# Designing a minibinder against HhA

The target is the bacterial protein HhA: MIHLFSAGIKMAKTKQEWLYQLRRCSSVNTLEKIIHKNRDSLLNSERESFNSAADHRLAELITGKLYDRIPKEIWKYVR

The starting design was a minibinder with the sequence: SNKLVVEDFRTDLNRIMRTLTIKLIFAKEGKLSVKELEKEIKKQEKKAKRYLKRALKKSSLKKEIKKLAKKAEKKFKKIKKDFKKIKKAKQ

A model of the two together, with the target as the first chain:
């Protein structure tokens, strides 16, 4: 199974792989476009990982800080 | 699918509310002006309306989508109330 991508088989990305990709965007508007662009191509197994990475990146863009783990204080703002 | 459209709309609305909640805190801390916060509330409200229209076009689950929109309207009213308190406190 060395060449799964050359056979056209799509492998599910982890949260960290999605976050690495999403860190290329520098604005909330760009992040929003990327979120909506990817929705139709997401594997069902990727939905949780993608949404978690997107929420992580959104918090980084709003606060202007990069985090390895979003502080619990920031998650308290959403309810 | 119809259910995925509803869940995507829910996720979009949750992100709007997260953004506004954090920006309300920034305004209380003096990191965001009253004028910038007001502009952001209006921007996010227009975005929520755009997402609602798109979700209604993509899915036959109209009742579920409208229920989510009604919940968002209540949260916007609370955010606007909190905004008015911040504006009054800075007068």
């Amino acid at each position: 199974m060395i060449h799964l991508f050359s056979a056209g088989i799509k492998m599910a990305k982890t949260k960290q792989e999605w976050l690495y990709q999403l860190r290329r965007c520098s604005s909330v508007n760009t992040l929003e476009k990327i979120i909506h662009k990817n929705r139709d191509s997401l594997l069902n197994s990727e939905r949780e990982s993608f949404n978690s990475a997107a929420d992580h990146r959104l918090a980084e863009l709003i606060t202007g800080k990069l985090y390895d783990r979003i502080p619990k204080e920031i998650w308290k703002y959403v309810r | 699918s119809n259910k995925l459209v509803v869940e995507d709309f829910r996720t979009d609305l949750n992100r709007i509310m997260r953004t506004l909640t954090i920006k309300l805190i920034f305004a209380k801390e003096g990191k965001l002006s009253v004028k910038e916060l007001e502009k952001e509330i209006k921007k996010q409200e227009k975005k929520a309306k755009r997402y609602l229209k798109r979700a209604l076009k993509k899915s036959s689950l109209k009742k579920e989508i409208k229920k989510l929109a009604k919940k968002a309207e209540k949260k916007f009213k609370k955010i606007k109330k909190d905004f008015k308190k911040i504006k009054k406190a800075k007068q």

All structures and outcomes below are unverified predictions from a computed model, not measurements.

## Around the target's Arg39

The first mutant combined D12E, N14Y and T21M in the binder's helix 1. Asp12 had hydrogen-bonded to the target's His36 and formed a salt bridge with its Arg39, Asn14 had grazed its Val78, and Thr21 had rested on its Tyr77. The mutations left a much weaker predicted binder. Glu12 kept the salt bridge but not the hydrogen bond, while the other two contacts persisted. The longer acid may have fitted poorly beside Arg39, whose backbone hydrogen bond with the binder's Asp8 also vanished.

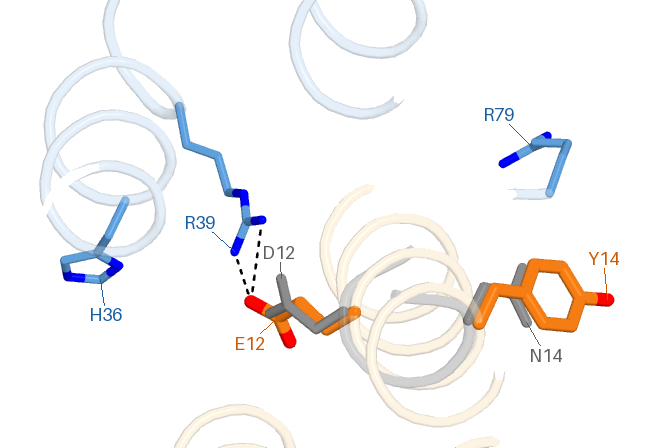
D12E and N14Y near the target's His36, Arg39 and Arg79, with old side chains gray, new ones orange and target residues blue. These views use one predicted model apiece and draw its polar contacts as dashes; only those that persist from model to model count as bonds in the text.

N14Y returned alongside Y51L and K75W. The binder's Tyr51 had packed on the target's His36, and Lys75 had brushed its Arg79. This set likely disfavored complex formation. Tyr14 packed on the target's Val78 and Trp75 of the binder hydrogen-bonded to the backbone of its Tyr77. Those gains apparently failed to offset Leu51 losing contact and Asp8 again losing its hydrogen bond.

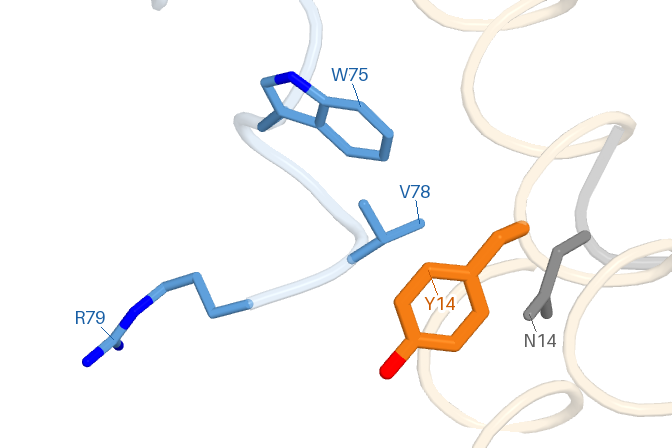
N14Y with the target's Trp75, Val78 and Arg79.

D12Y changed the acid facing the target's His36 and Arg39, and R54E reversed a positive binder charge close to Arg39. Swapped into the parent sequence, they severely impaired predicted binding. Tyr12 hydrogen-bonded to Arg39 and packed on it, but could not form a salt bridge, and Glu54 found no partner. Losing the charge pair may have outweighed any relief of repulsion.

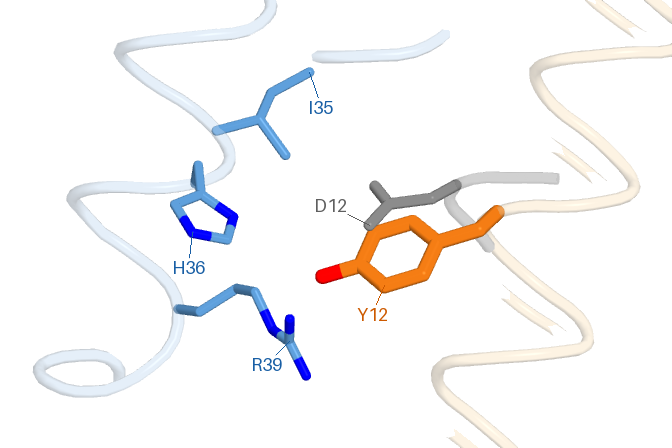
D12Y with the target's Ile35, His36 and Arg39.

Next came D8R and K43T. The binder's Asp8 had formed salt bridges with the target's Arg39 and Arg47, whereas Lys43 had no steady contact. As a result of these mutations, predicted affinity decreased. Arg8 paired with the target's Asp40 but brought a positive charge next to Arg39, probably a poor trade.

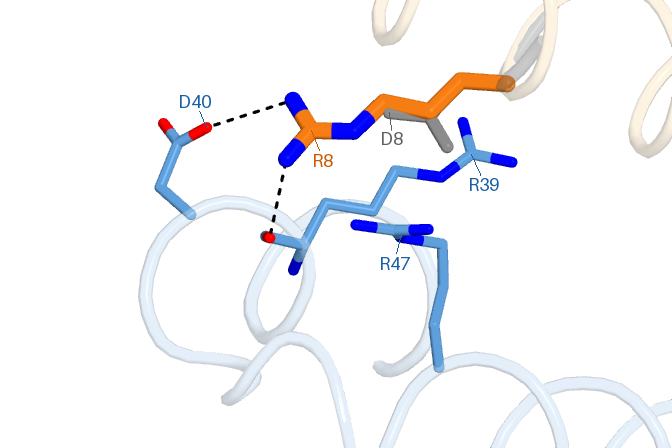
D8R with the target's Arg39, Asp40 and Arg47.

D12S shortened the binder's partner for His36 and Arg39, while I25V trimmed a side chain lying on the target's Tyr77. The pair left a far weaker binder in the model, and the pose shifted. Val25 packed on the target's Ile74 and Tyr77, but Ser12 held no steady contact. The missing acid was again a plausible cause.

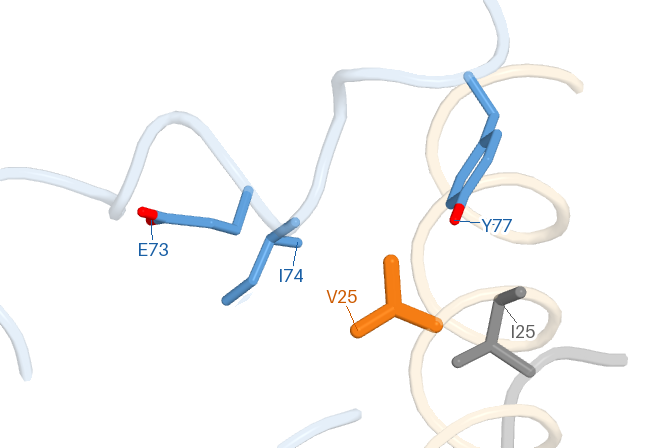
I25V with the target's Glu73, Ile74 and Tyr77.

## Along the flanks of helix 1

I16V and M17L altered two binder residues with no steady target contact. They likely favored complex formation, and this mutant became the parent sequence. Val16 still made no contact, Leu17 only grazed the target's Val78, and the binder's Thr11 gained a hydrogen bond to the target's Arg39. These small differences did not clearly explain the gain.

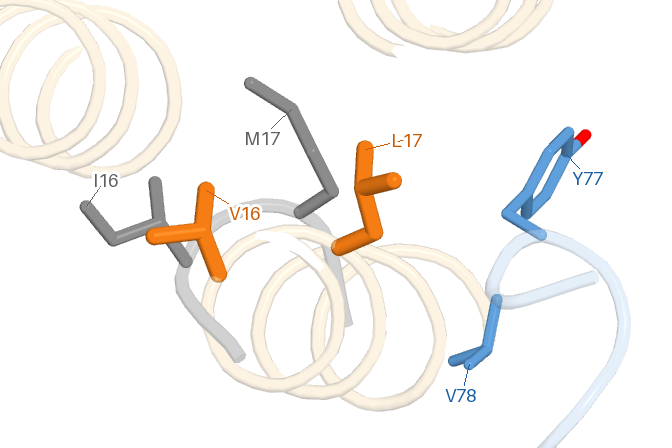
M17L and I16V near the target's Tyr77 and Val78.

E7S and T11A followed. The binder's Glu7 had brushed the target's Arg47, and Thr11 had made that new bond to Arg39. In the parent sequence, the changes impaired modelled binding. Ser7 lost contact, and Ala11 packed on the target's Asn51, to which the binder's Arg15 no longer hydrogen-bonded. Removing the Thr11 hydroxyl may have loosened this polar network.

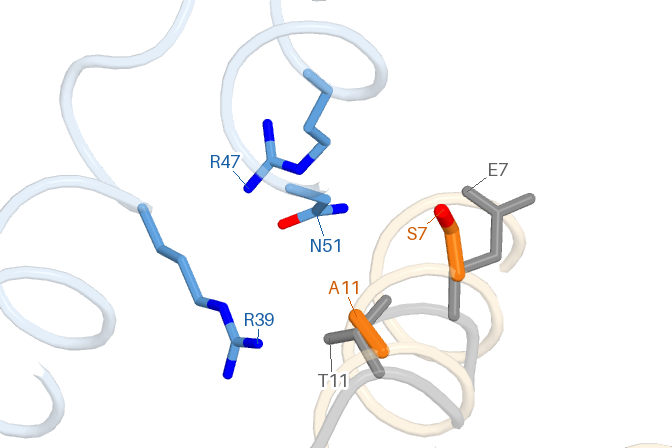
T11A and E7S with the target's Arg39, Arg47 and Asn51.

E7K, D12N and L17I changed the binder residues beside the target's Arg47, Arg39 and Val78, respectively. Predicted affinity fell sharply. The model could not place this mutant reliably, so its contacts were unknown. Removing two acids and adding a lysine opposite arginines may have been responsible.

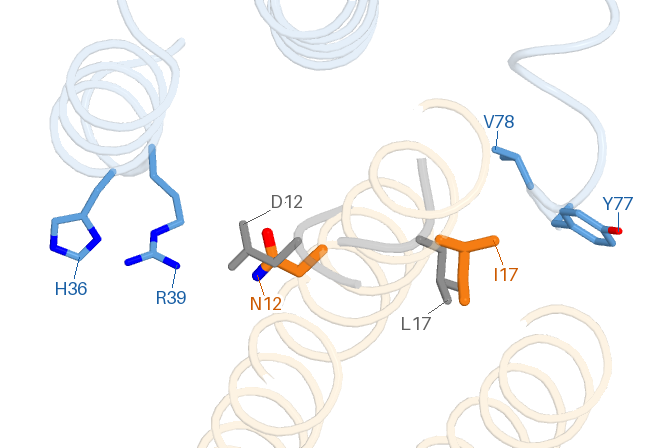
D12N and L17I with the target's His36, Arg39, Tyr77 and Val78.

## Around the target's Asp55 and Glu32

Another mutant carried R15M, K47R and D82L. The binder's Arg15 had packed on the target's Ile35 and Leu58, hydrogen-bonded to its Asn51 and paired with its Asp55. Lys47 had paired with the target's Glu32, and Asp82 had hydrogen-bonded to its Tyr77. The mutations left a weaker predicted binder. The binder's new Arg47 kept its salt bridge, but Met15 retained only the packing and Leu82 lost contact. Arginine probably suited position 15 because it combines a nonpolar stem with a charged, hydrogen-bonding tip.

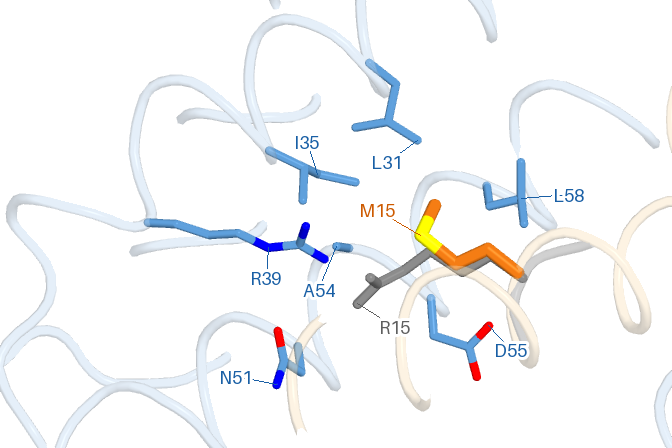
R15M with the target's Ile35, Arg39, Asn51, Asp55 and Leu58.

R15H and R18H replaced both binder arginines paired with the target's Asp55; Arg18 had also packed on its Trp75 and Val78. They came with L24F, at a residue lying on the target's Tyr77. The combination likely disfavored complex formation strongly. Phe24 kept that packing, and both histidines hydrogen-bonded to Asp55, His18 through the target's backbone. Being mostly uncharged, however, they left Asp55 without a salt bridge, a probable cost.

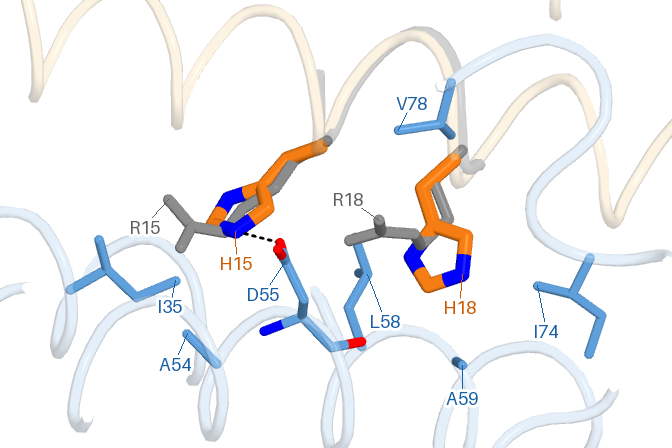
R18H and R15H with the target's Asp55, Leu58, Ile74 and Val78.

K47R, at the binder's partner for Glu32, was then paired with I25M, where isoleucine had only skimmed the target's Glu73 and Ile74. Swapped into the parent sequence, they did not appreciably alter predicted binding and were not kept. The binder's Arg47 preserved the salt bridge and added a hydrogen bond to the target's Asn29, while Met25 lost contact. The effects may have been small or may have cancelled.

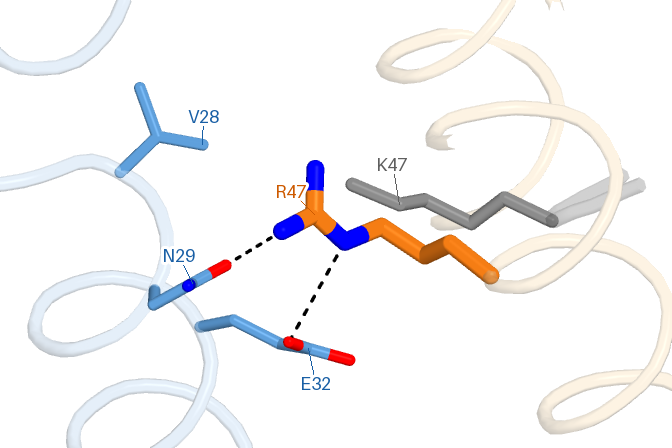
K47R with the target's Val28, Asn29 and Glu32.

## The surface from the target's Leu58 to Val78

N14M and F26T changed binder residues that had packed on the target's Val78 and Thr63, respectively. As a result, computed affinity decreased. Met14 stayed on Val78, but Thr26 made no steady contact, presumably being too short to replace the ring.

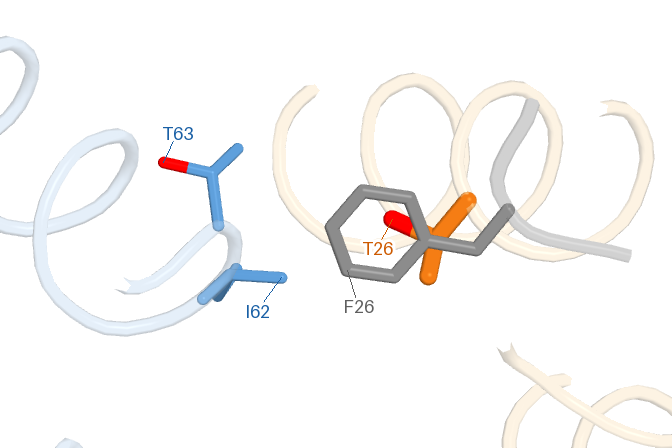
F26T with the target's Ile62 and Thr63.

R18I, K28E and K47R were tried together. The binder's Arg18 had paired with the target's Asp55 and lain against its Trp75 and Val78, Lys28 had no steady contact, and Lys47 had paired with its Glu32. They left a much stronger predicted binder, which became the parent sequence. Ile18 packed on the target's Asp55, Leu58, Trp75 and Val78, while the binder's Arg15 still supplied a salt bridge to Asp55. Glu28 made no contact, and the binder's Arg47 stayed with Glu32. A branched hydrocarbon plausibly suited this largely nonpolar pocket, although no mutant isolated R18I.

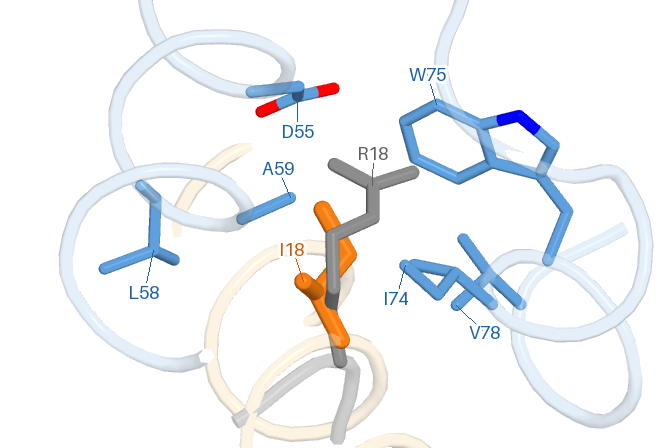
R18I with the target's Asp55, Leu58, Trp75 and Val78.

I18Y, R47L and I79T altered the binder's residue in that pocket, its partner for Glu32, and a helix 3 residue on the target's Tyr77. They likely disfavored complex formation by a wide margin. Tyr18 lay on the target's Tyr77 and Val78, away from Leu58 and Trp75, suggesting that the ring was too large for the pocket. Leu47 could only pack against Glu32, and Thr79 lost contact.

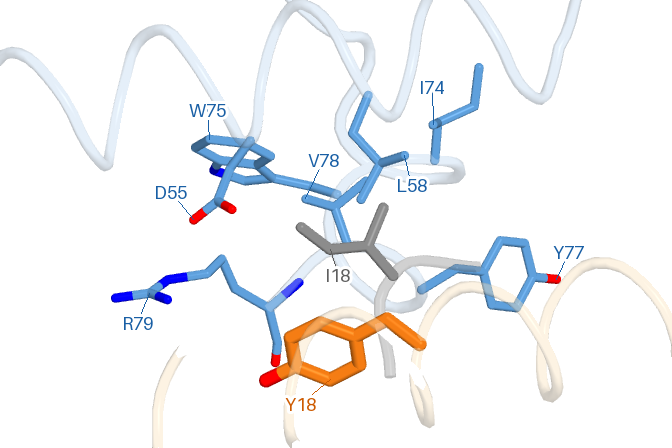
I18Y with the target's Asp55, Leu58, Trp75, Tyr77 and Val78.

D12N and F26D replaced the binder residues that paired with the target's Arg39 and covered its Thr63. Introduced into the parent sequence, they impaired predicted binding. Neither new side chain held a steady contact. Asparagine resembles aspartate in shape, so the lost charge probably mattered at position 12, while Asp26 lacked the ring's nonpolar bulk.

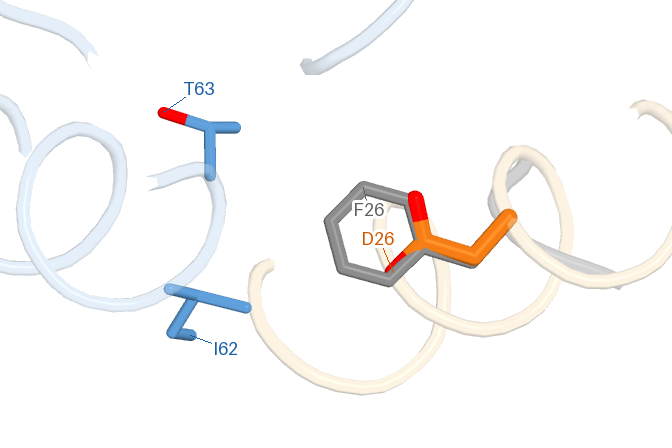
F26D with the target's Ile62 and Thr63.

L17E and I25Q changed Leu17, which had packed on the target's Val78, and Ile25, which had packed on its Glu73 and Ile74. Modelled affinity dropped steeply as a result. Glu17 lay against the target's Tyr77 and Val78, and Gln25 traded packing for a hydrogen bond to the Glu73 backbone. Placing a charge against nonpolar groups probably cost hydration with little in return.

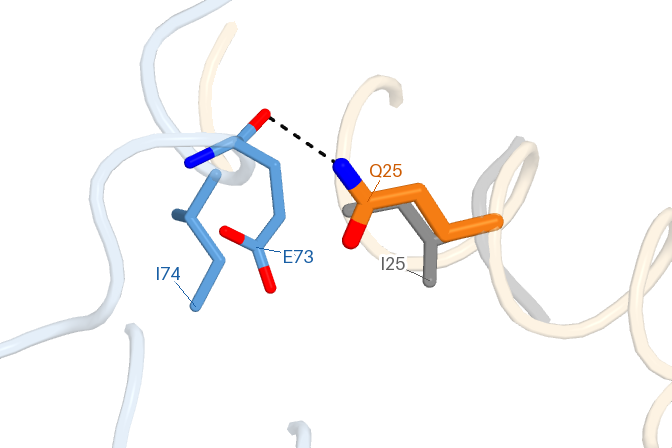
I25Q with the target's Glu73 and Ile74.

D8E, I22Q and I79L came together. The binder's Asp8 had paired with the target's Arg39, Ile22 had nestled among its Ala59, Ile62, Thr63 and Ile74, and Ile79 had rested on its Tyr77. The mutations left a weaker predicted binder. Leu79 kept its packing, but Gln22 touched only Thr63, and Glu8 moved to the target's His36. Neither Glu8 nor Asp12 now paired with Arg39, so both charge pairing and packing may have suffered.

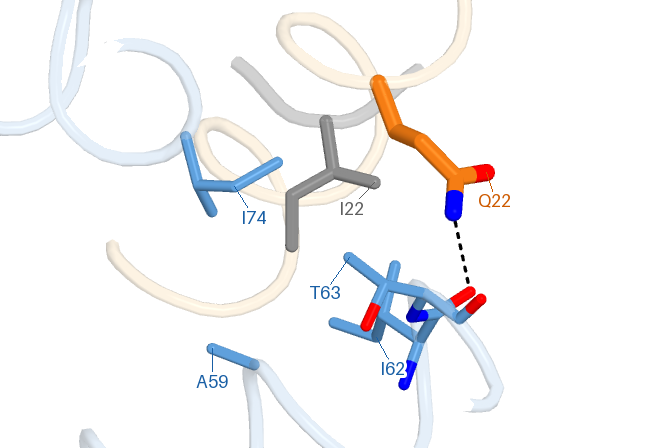
I22Q with the target's Ala59, Ile62, Thr63 and Ile74.

## The whole interface

The best design carried I16V, M17L, R18I, K28E and K47R, and was predicted to bind far better than the start, with a confidently modelled interface.

Its sequence was: SNKLVVEDFRTDLNRVLITLTIKLIFAEEGKLSVKELEKEIKKQEKRAKRYLKRALKKSSLKKEIKKLAKKAEKKFKKIKKDFKKIKKAKQ

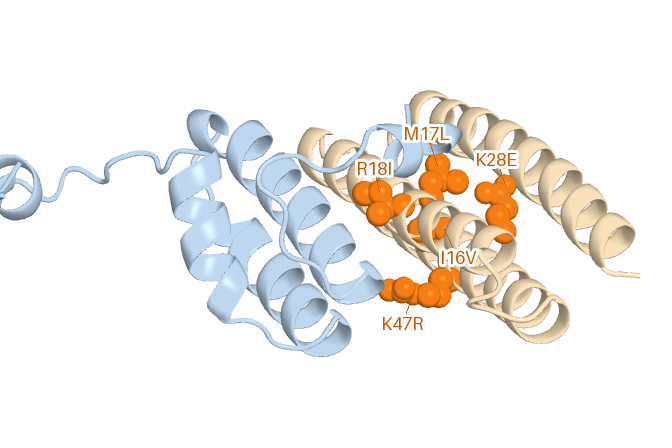
The final complex, with the target pale blue, the binder pale orange and side chains that differ from the start as orange spheres.

The predictions favored a binder whose helix 1 met the target with charges at one end and nonpolar side chains at the other, though every mutant combined mutations, so single-position preferences remained inferences. At the charged end, they favored aspartates at binder positions 8 and 12 and threonine at 11, all facing the target's Arg39. Arginine at 15 served the target's Asn51 and Asp55, and a positive residue at 47 served its Glu32.

Farther along, the predictions favored leucine at binder position 17, isoleucine at 18, 22 and 25, and phenylalanine at 26, covering the target's Leu58, Ile62, Thr63, Ile74, Trp75 and Val78. The binder's Ile79 and Asp82 added packing and a hydrogen bond on the target's Tyr77. The changes to avoid were replacing Asp12, even with glutamate or asparagine, adding positive charge near the target's Arg39, stripping Arg15 of its charge, putting a ring at position 18, and introducing polar side chains at 17, 22, 25 or 26.